User: The target is a bacterial DUF3081 domain-containing protein, possibly just one domain of it.

Target sequence: MQNELDGKLLLNVYSKVEKNGQSVTTNNGAGFTLDGLTVSQGFDGYEVYYASSKVQLTLGFHHKWHSDAQNEKDMDAFIELIKHINNNY

Starting minibinder, 74 residues: SLAEAEEQVAIIIFLARQNVKQAGQLMREAEEEERKNGKTEKSRALIDHAIFLLIGTPIRVPESLRDVIRDLNQ

In silico complex, binder last:
């Protein structure tokens, strides 16, 4: 459920992936990946991205966040990945 | 709500900090390129990108904060 994601959780997870993950090159530039979650910063500095195999979530200056999940199952799996990283690292 | 506004402020601050950090990394990459190869199109592009991020951040932060305040007043 989308109410399970808030900005604080997302920021904590970005920091944990950056600290504990491996450097990667993404379509948006340099990023970090950990346990199937990849984070990166947009070229223009307007947003950061969180990406799994099926979902990309964008967090930017003008919006709290939005995602491209196609259905609730994919979004729920994405939320569980976010929580997993927050809880285990 | 006030809680949502506080959350959005934290996001704004985080993004601003990431922009400054990335600009620093871009400048270090440009310095390394110039040490190896002198001034090149690559080093120029890295510097231009760093400047773009640094100039943009002071503009975006006030605009975003004004939007948060406006939403609270509605």

Where does the binder sit?

Expert: Its two helices cover a site that includes the target's helical residues L11, Y14 and E18, strand residues Q41, V48 and L59, and two loops, F43 to Y46 and F61 to K64. All structures and binding effects here are computed predictions, so experiments might show something different. Each variant is compared with the parent, the best design so far.

User: Binder E7 forms a salt bridge with target K64, N19 hydrogen-bonds to target Q41 and G45, and R60 to target D44 and Y46. Does E7D+N19D+R60M sacrifice binding strength?

Expert: Yes, the predicted loss is large. The variant cannot be placed reliably on the target, so its contacts are unknown. Disturbing three polar anchors together may be too much.

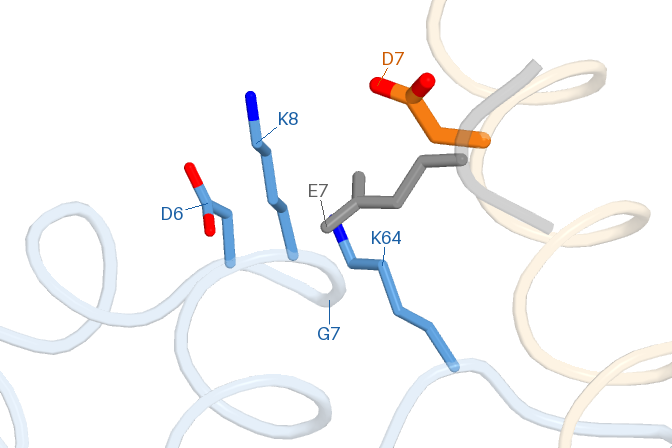
E7D is overlaid on the parent's pose near target D6 and K64, with the old side chain gray, the new one orange and target residues blue. In every panel, a dashed line is a polar contact in that particular model; only those that persist from model to model count as bonds in the text.

User: In helix 1, Q8 bonds to the backbone of target F61, and I11 rests against target G7, L59 and K64. Does Q8F+I11L+R60M reduce affinity?

Expert: Yes, computed affinity falls sharply, again without a dependable pose. Both variants so far remove R60's hydrogen-bonding group, which makes R60M a suspect, though neither isolates it.

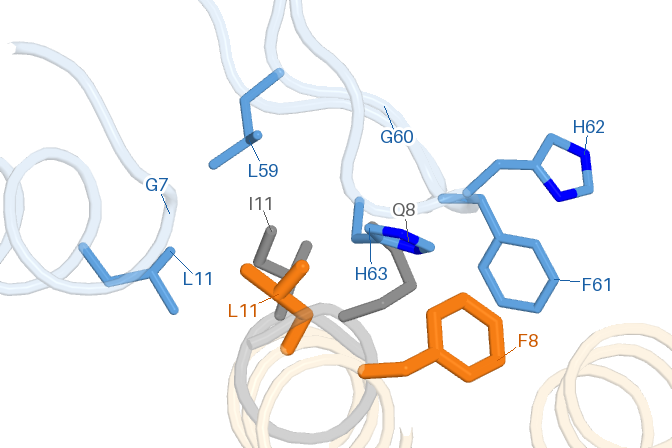
I11L and Q8F are shown near target L11, L59 and F61.

User: Does Q8K alone, replacing that bond partner of target F61, weaken or strengthen binding?

Expert: Neither; predicted binding is steady, and the parent stays. K8 lies against target H63, while binder S64 picks up a bond to the target F61 backbone, perhaps compensating.

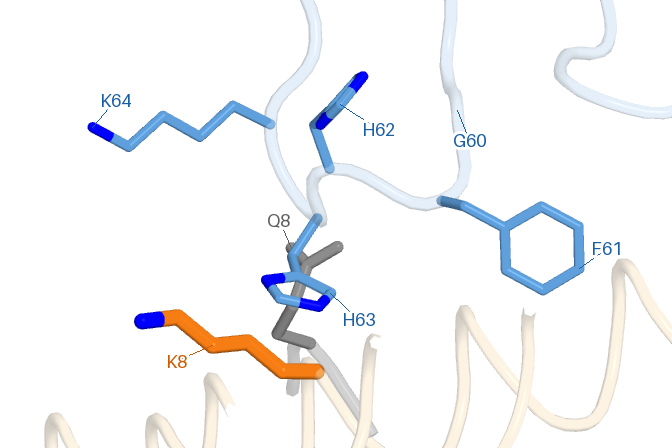
Q8K is shown beside target G60 through K64.

User: Binder Q22 hydrogen-bonds to target Q41. Is changing it along with Q8, as Q8R+Q22K, good or bad for binding?

Expert: Good, by prediction, and this becomes the parent. R8 has no consistent partner here, K22 only grazes target A30 and Q41, and binder L53 gains contact with target D44. These contacts do not readily explain the gain.

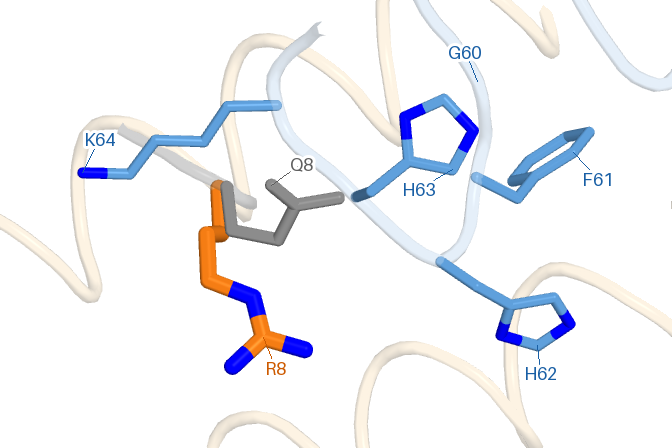
Q8R is shown near target F61, H62 and H63.

User: Binder Q18 brushes target Y14, E18 and Q41. In helix 2, F52 touches target D44, and G56 has no stable contact. Would Q18L+F52L+G56V hurt the binder's grip?

Expert: No, it is expected to improve it, and all three are carried forward. L18 packs against target Y14 and Q41, L52 against target F43 and D44, and V56 against target Y46. Nonpolar side chains meeting three aromatic residues probably bury more surface, though no single substitution can be credited.

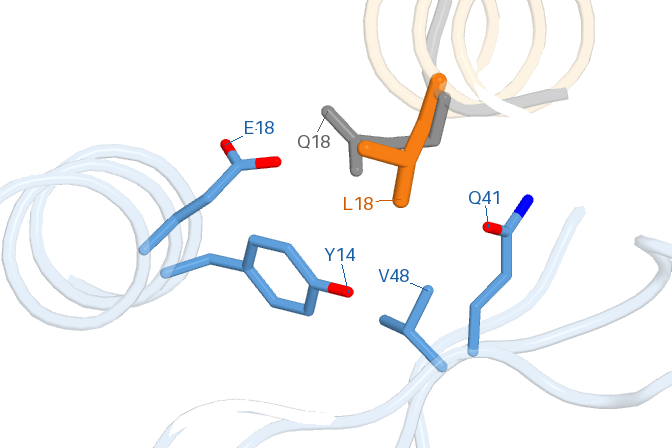
Q18L is shown among target Y14, E18, Q41 and V48.

User: Binder A16 skims target F61, and K21 forms a salt bridge with target E18. Is A16L+K21L a weaker or stronger partner?

Expert: Much weaker, the predictions suggest. L16 still only skims target F61, L21 finds no lasting partner, and binder L18 loses target Q41. Giving up a charge pair for no new packing is a plausible cause.

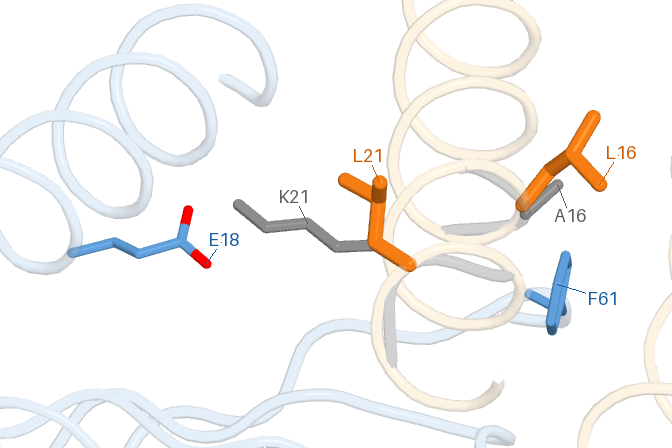
K21L and A16L are shown with target E18 and F61.

User: Binder L18 sits against target Y14 and Q41, and N19 bonds to target Q41 and the G45 backbone. Does L18S+N19Q sacrifice binding strength?

Expert: Yes, a great deal of modelled strength is lost. S18 hardly reaches target Q41 and leaves target Y14, while Q19 keeps only the bond to target G45. Serine seems too small to pack here, and glutamine may be too long to bridge both partners.

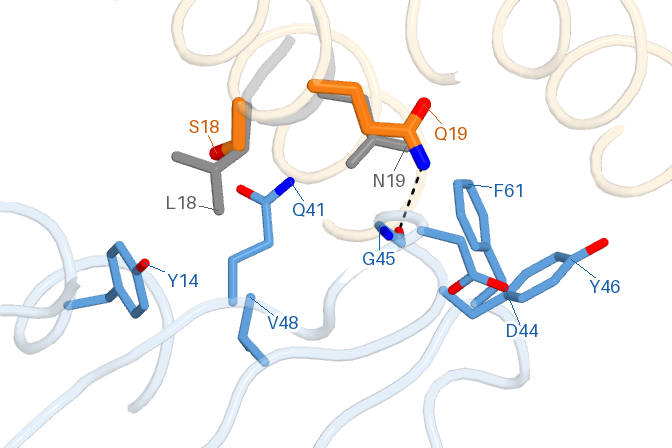
N19Q and L18S are shown near target Y14, Q41 and G45.

User: Does K21R, at the salt bridge to target E18, reduce affinity?

Expert: No, predicted affinity seems steady. R21 makes the same bridge, suggesting that either positive side chain serves. The parent keeps K21.

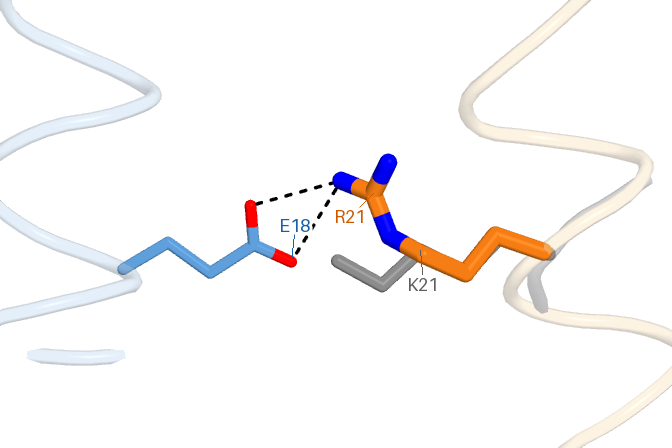
K21R is shown with target E18.

User: P62, in the binder's second helix, has no persistent target contact. Does P62S weaken or strengthen binding?

Expert: It strengthens predicted binding and joins the parent. S62 makes no persistent contact either, but nearby binder R60 now packs against target D44 and recovers a bond to its backbone. Proline constrains the backbone and lacks an amide hydrogen, so replacing it may let the helix position R60 better.

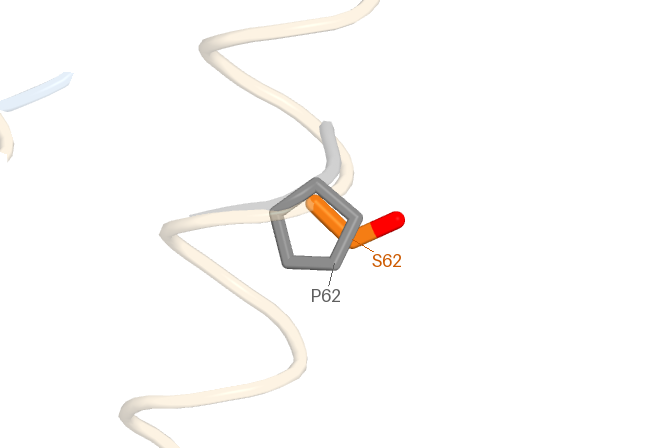
P62S is shown with no target residue close enough to draw.

User: Binder L53 leans on target D44. Is L53F good or bad for binding?

Expert: Bad, as modelled. F53 reaches target Q41, F43 and G45 instead, and binder R60 stops packing against target D44. The bulkier ring may disturb the fit along this loop even while touching more of it.

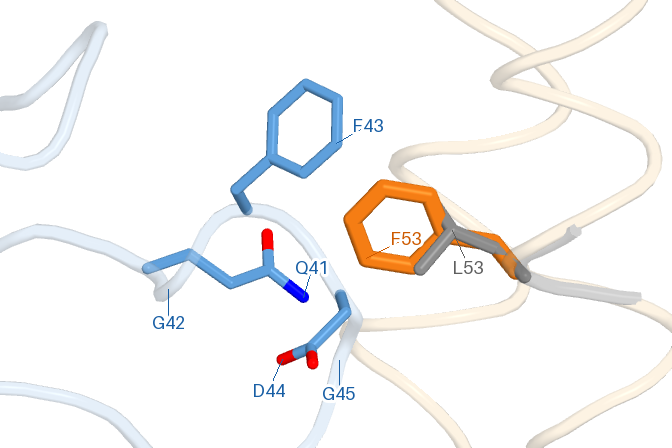
L53F is shown beside target Q41 through G45.

User: In the current parent, R8 bonds to the backbone of target G60, F61 and H63, K21 pairs with target E18, and Q25 has no regular partner. Would R8Q+K21R+Q25E hurt the grip?

Expert: No, binding is predicted to hold steady, and the parent stays. Q8 bonds to the target F61 backbone, R21 keeps the salt bridge, and E25 remains free. Binder R60 loses its contacts with target D44, so those may be dispensable or offset by a new bond from binder S64 to target F61.

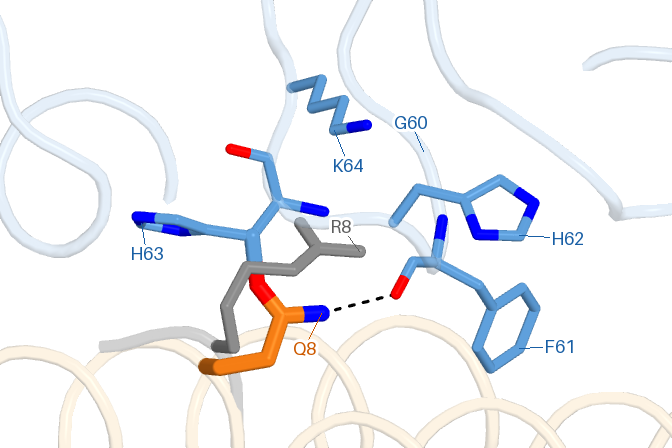
R8Q is shown near target G60, F61 and H63.

User: Binder N19 bridges target Q41 and G45, and L53 contacts target D44. Is N19V+L53S a weaker or stronger partner?

Expert: Far weaker, it appears from the predictions. V19 touches target G45, but its side chain cannot hydrogen-bond. S53 scarcely meets target D44, and binder L52 loses target F43 and D44. Both helices probably loosen their hold on this loop.

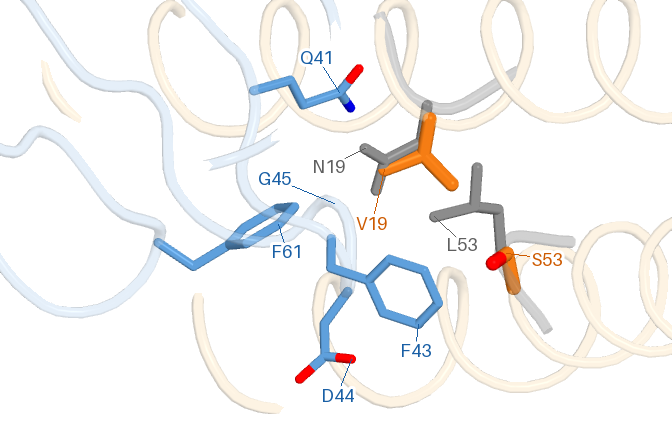
N19V and L53S are shown near target Q41, D44 and G45.

User: Binder F14 packs against target L11 and Y14, and S64 against target F61. Does changing both along with L53, as F14M+L53S+S64L, reduce affinity?

Expert: Yes, expected affinity drops steeply. No trustworthy pose emerges, so contacts cannot explain it. Losing the aromatic ring may matter, as may L53S, shared with the previous variant.

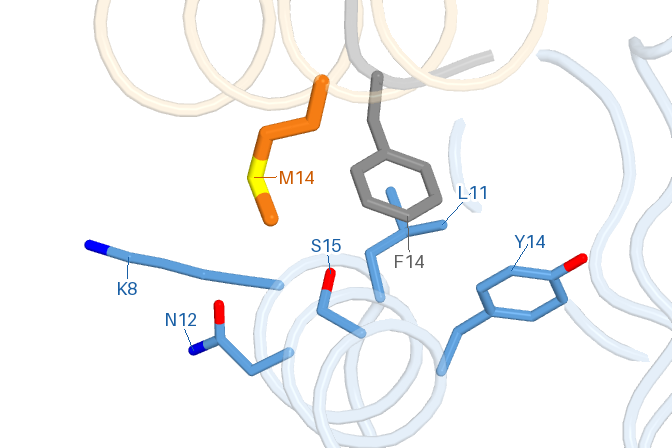
F14M is shown near target L11, Y14 and S15.

User: Binder A16 makes only glancing contact with target F61. Does A16E weaken or strengthen binding?

Expert: Neither, by prediction, so A16 stays. E16 is just as peripheral, which probably explains why a charge is tolerated, and binder V61 gains contact with target F61.

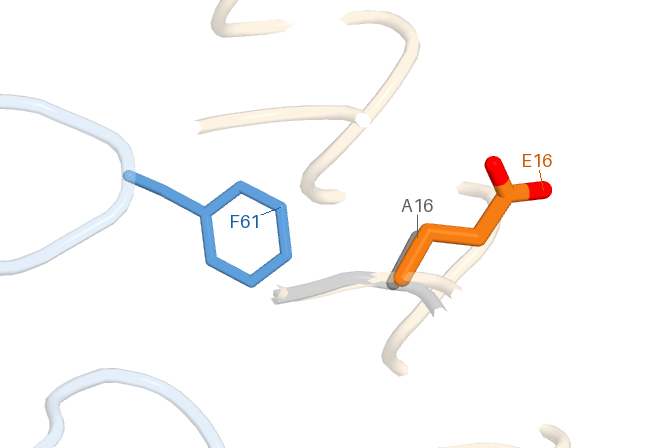
A16E is shown beside target F61.

User: Binder I12 rests on target F61, and L18 on target Y14 and Q41. Is I12M+L18E good or bad for binding?

Expert: Bad, according to the predictions. M12 retains its contact, and the binder's new E18 still touches target Y14, but it lies close to the target's own E18. Repulsion between them is a likely contributor.

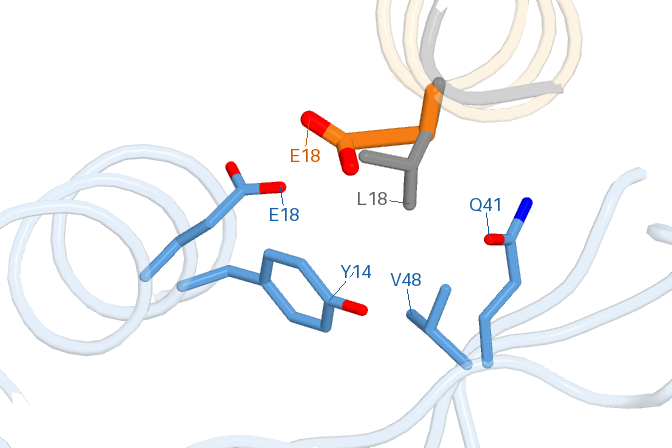
L18E is shown near target Y14, E18 and Q41.

User: Binder R8 bonds to the backbone around target F61, N19 to target Q41 and G45, and E63 just brushes target H62. Would R8H+N19A+E63Y hurt the grip?

Expert: Yes, it is expected to weaken binding. H8 still bonds to target F61 and H63, but A19 makes neither of asparagine's bonds, Y63 has no settled contact, and binder D67 loses its bond to target H62. The missing N19 bridge may well contribute.

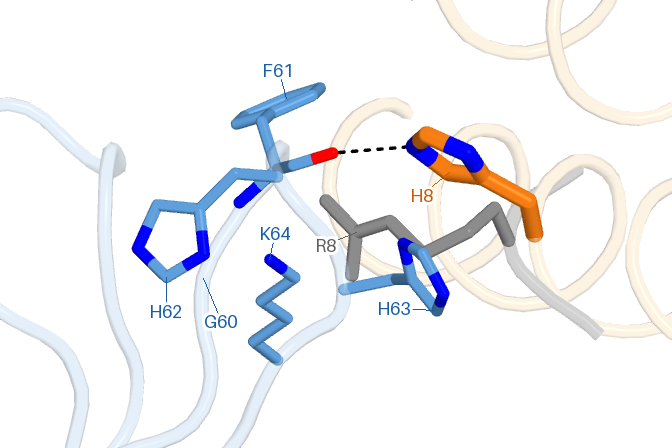
R8H is shown with target F61, H62 and H63.

User: Binder I12 and S64 both touch target F61. With the bridging N19 also replaced, is I12V+N19L+S64T a weaker or stronger partner?

Expert: Much weaker, as computed. V12 keeps its contact and T64 nearly loses it, while L19 lies against target G45 and F61 without hydrogen bonds. Nonpolar packing seems a poor replacement for asparagine's polar contacts.

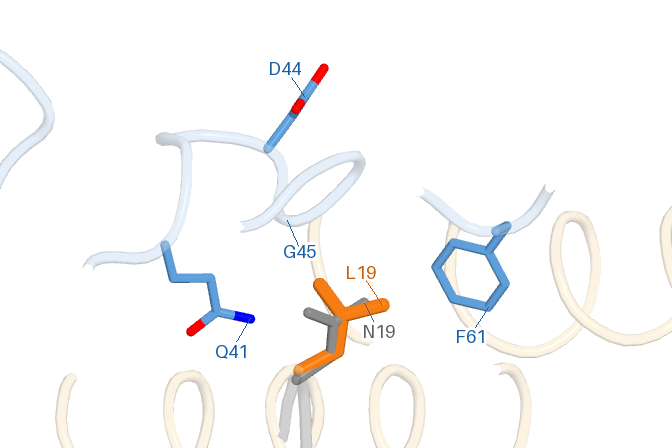
N19L is shown near target Q41, G45 and F61.

User: Binder F14 contacts target L11 and Y14, N19 bridges target Q41 and G45, and R60 bonds to the target D44 and G45 backbone while pairing with that aspartate's charge. Does F14W+N19Q+R60N sacrifice binding strength?

Expert: Yes, predicted strength falls greatly. W14 adds target V48, but binder I11 loses target L11 and L59. Q19 shifts its bonding to the target D44 backbone, and N60 merely touches target Y46 and F61. Crowding by tryptophan and the lost polar anchors could each contribute.

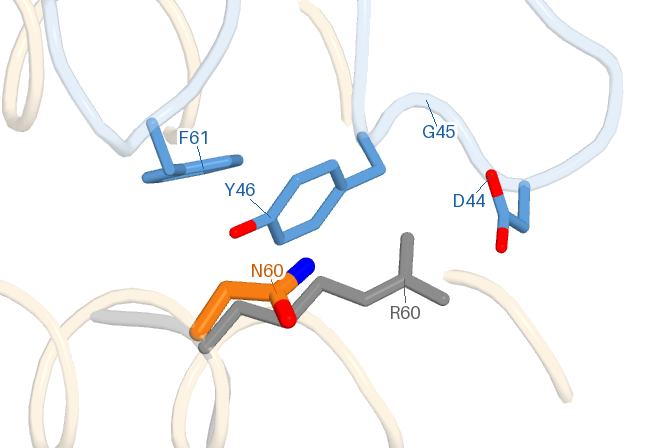
R60N is shown near target D44, G45, Y46 and F61.

User: Does R8Q alone, removing the arginine that bonds to target G60, F61 and H63, reduce affinity?

Expert: No, modelled affinity seems steady, and the parent keeps R8. Binder Q8 and S64 both bond to the target F61 backbone, which apparently suffices.

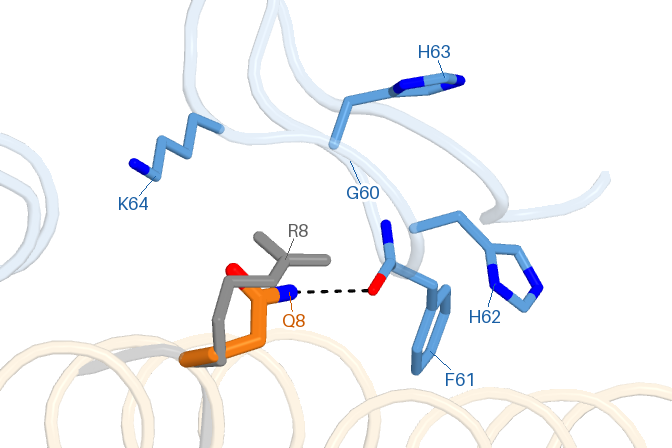
R8Q is shown beside target G60 through K64.

User: Which design comes out best overall?

Expert: The one carrying Q8R+Q18L+Q22K+F52L+G56V+P62S. It is predicted to bind far better than the starting design, and its interface is modelled with confidence.

Final sequence: SLAEAEERVAIIIFLARLNVKKAGQLMREAEEEERKNGKTEKSRALIDHAILLLIVTPIRVSESLRDVIRDLNQ

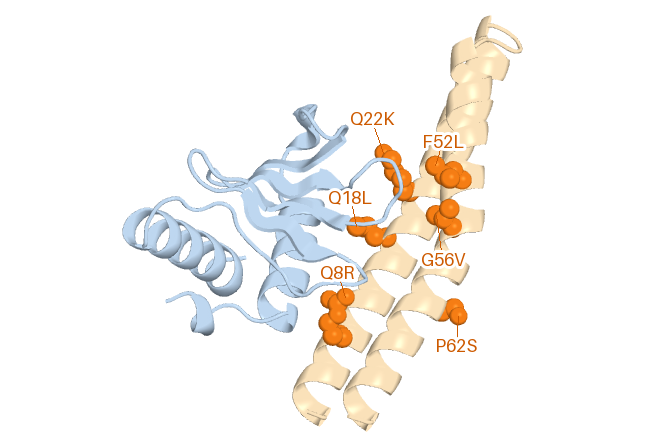
The final complex is shown with the target pale blue, the binder pale orange and the side chains that differ from the start as orange spheres.

User: What does this target want from a binder?

Expert: The predictions favor a nonpolar face on helix 1, with I11, I12, F14, L15 and L18 covering target L11, Y14, V48, L59 and F61. On helix 2, they favor leucines at 52 and 53 against the target's F43 and D44 loop, and serine over proline at 62.

Around that packing, they favor binder N19 bridging target Q41 and G45, lysine or arginine at 21 facing target E18, and binder R60 reaching the target's D44 loop. Every variant replacing N19 or R60 fares worse, though always with other substitutions present. Binder position 8 is more forgiving, accepting glutamine, lysine or arginine, and position 16 tolerates glutamate.

The predictions argue against phenylalanine at binder position 53. Less certainly, because the evidence comes from combined substitutions, they also discourage serine at 18 or 53, an acidic residue at 18 and loss of the positive charge at 21.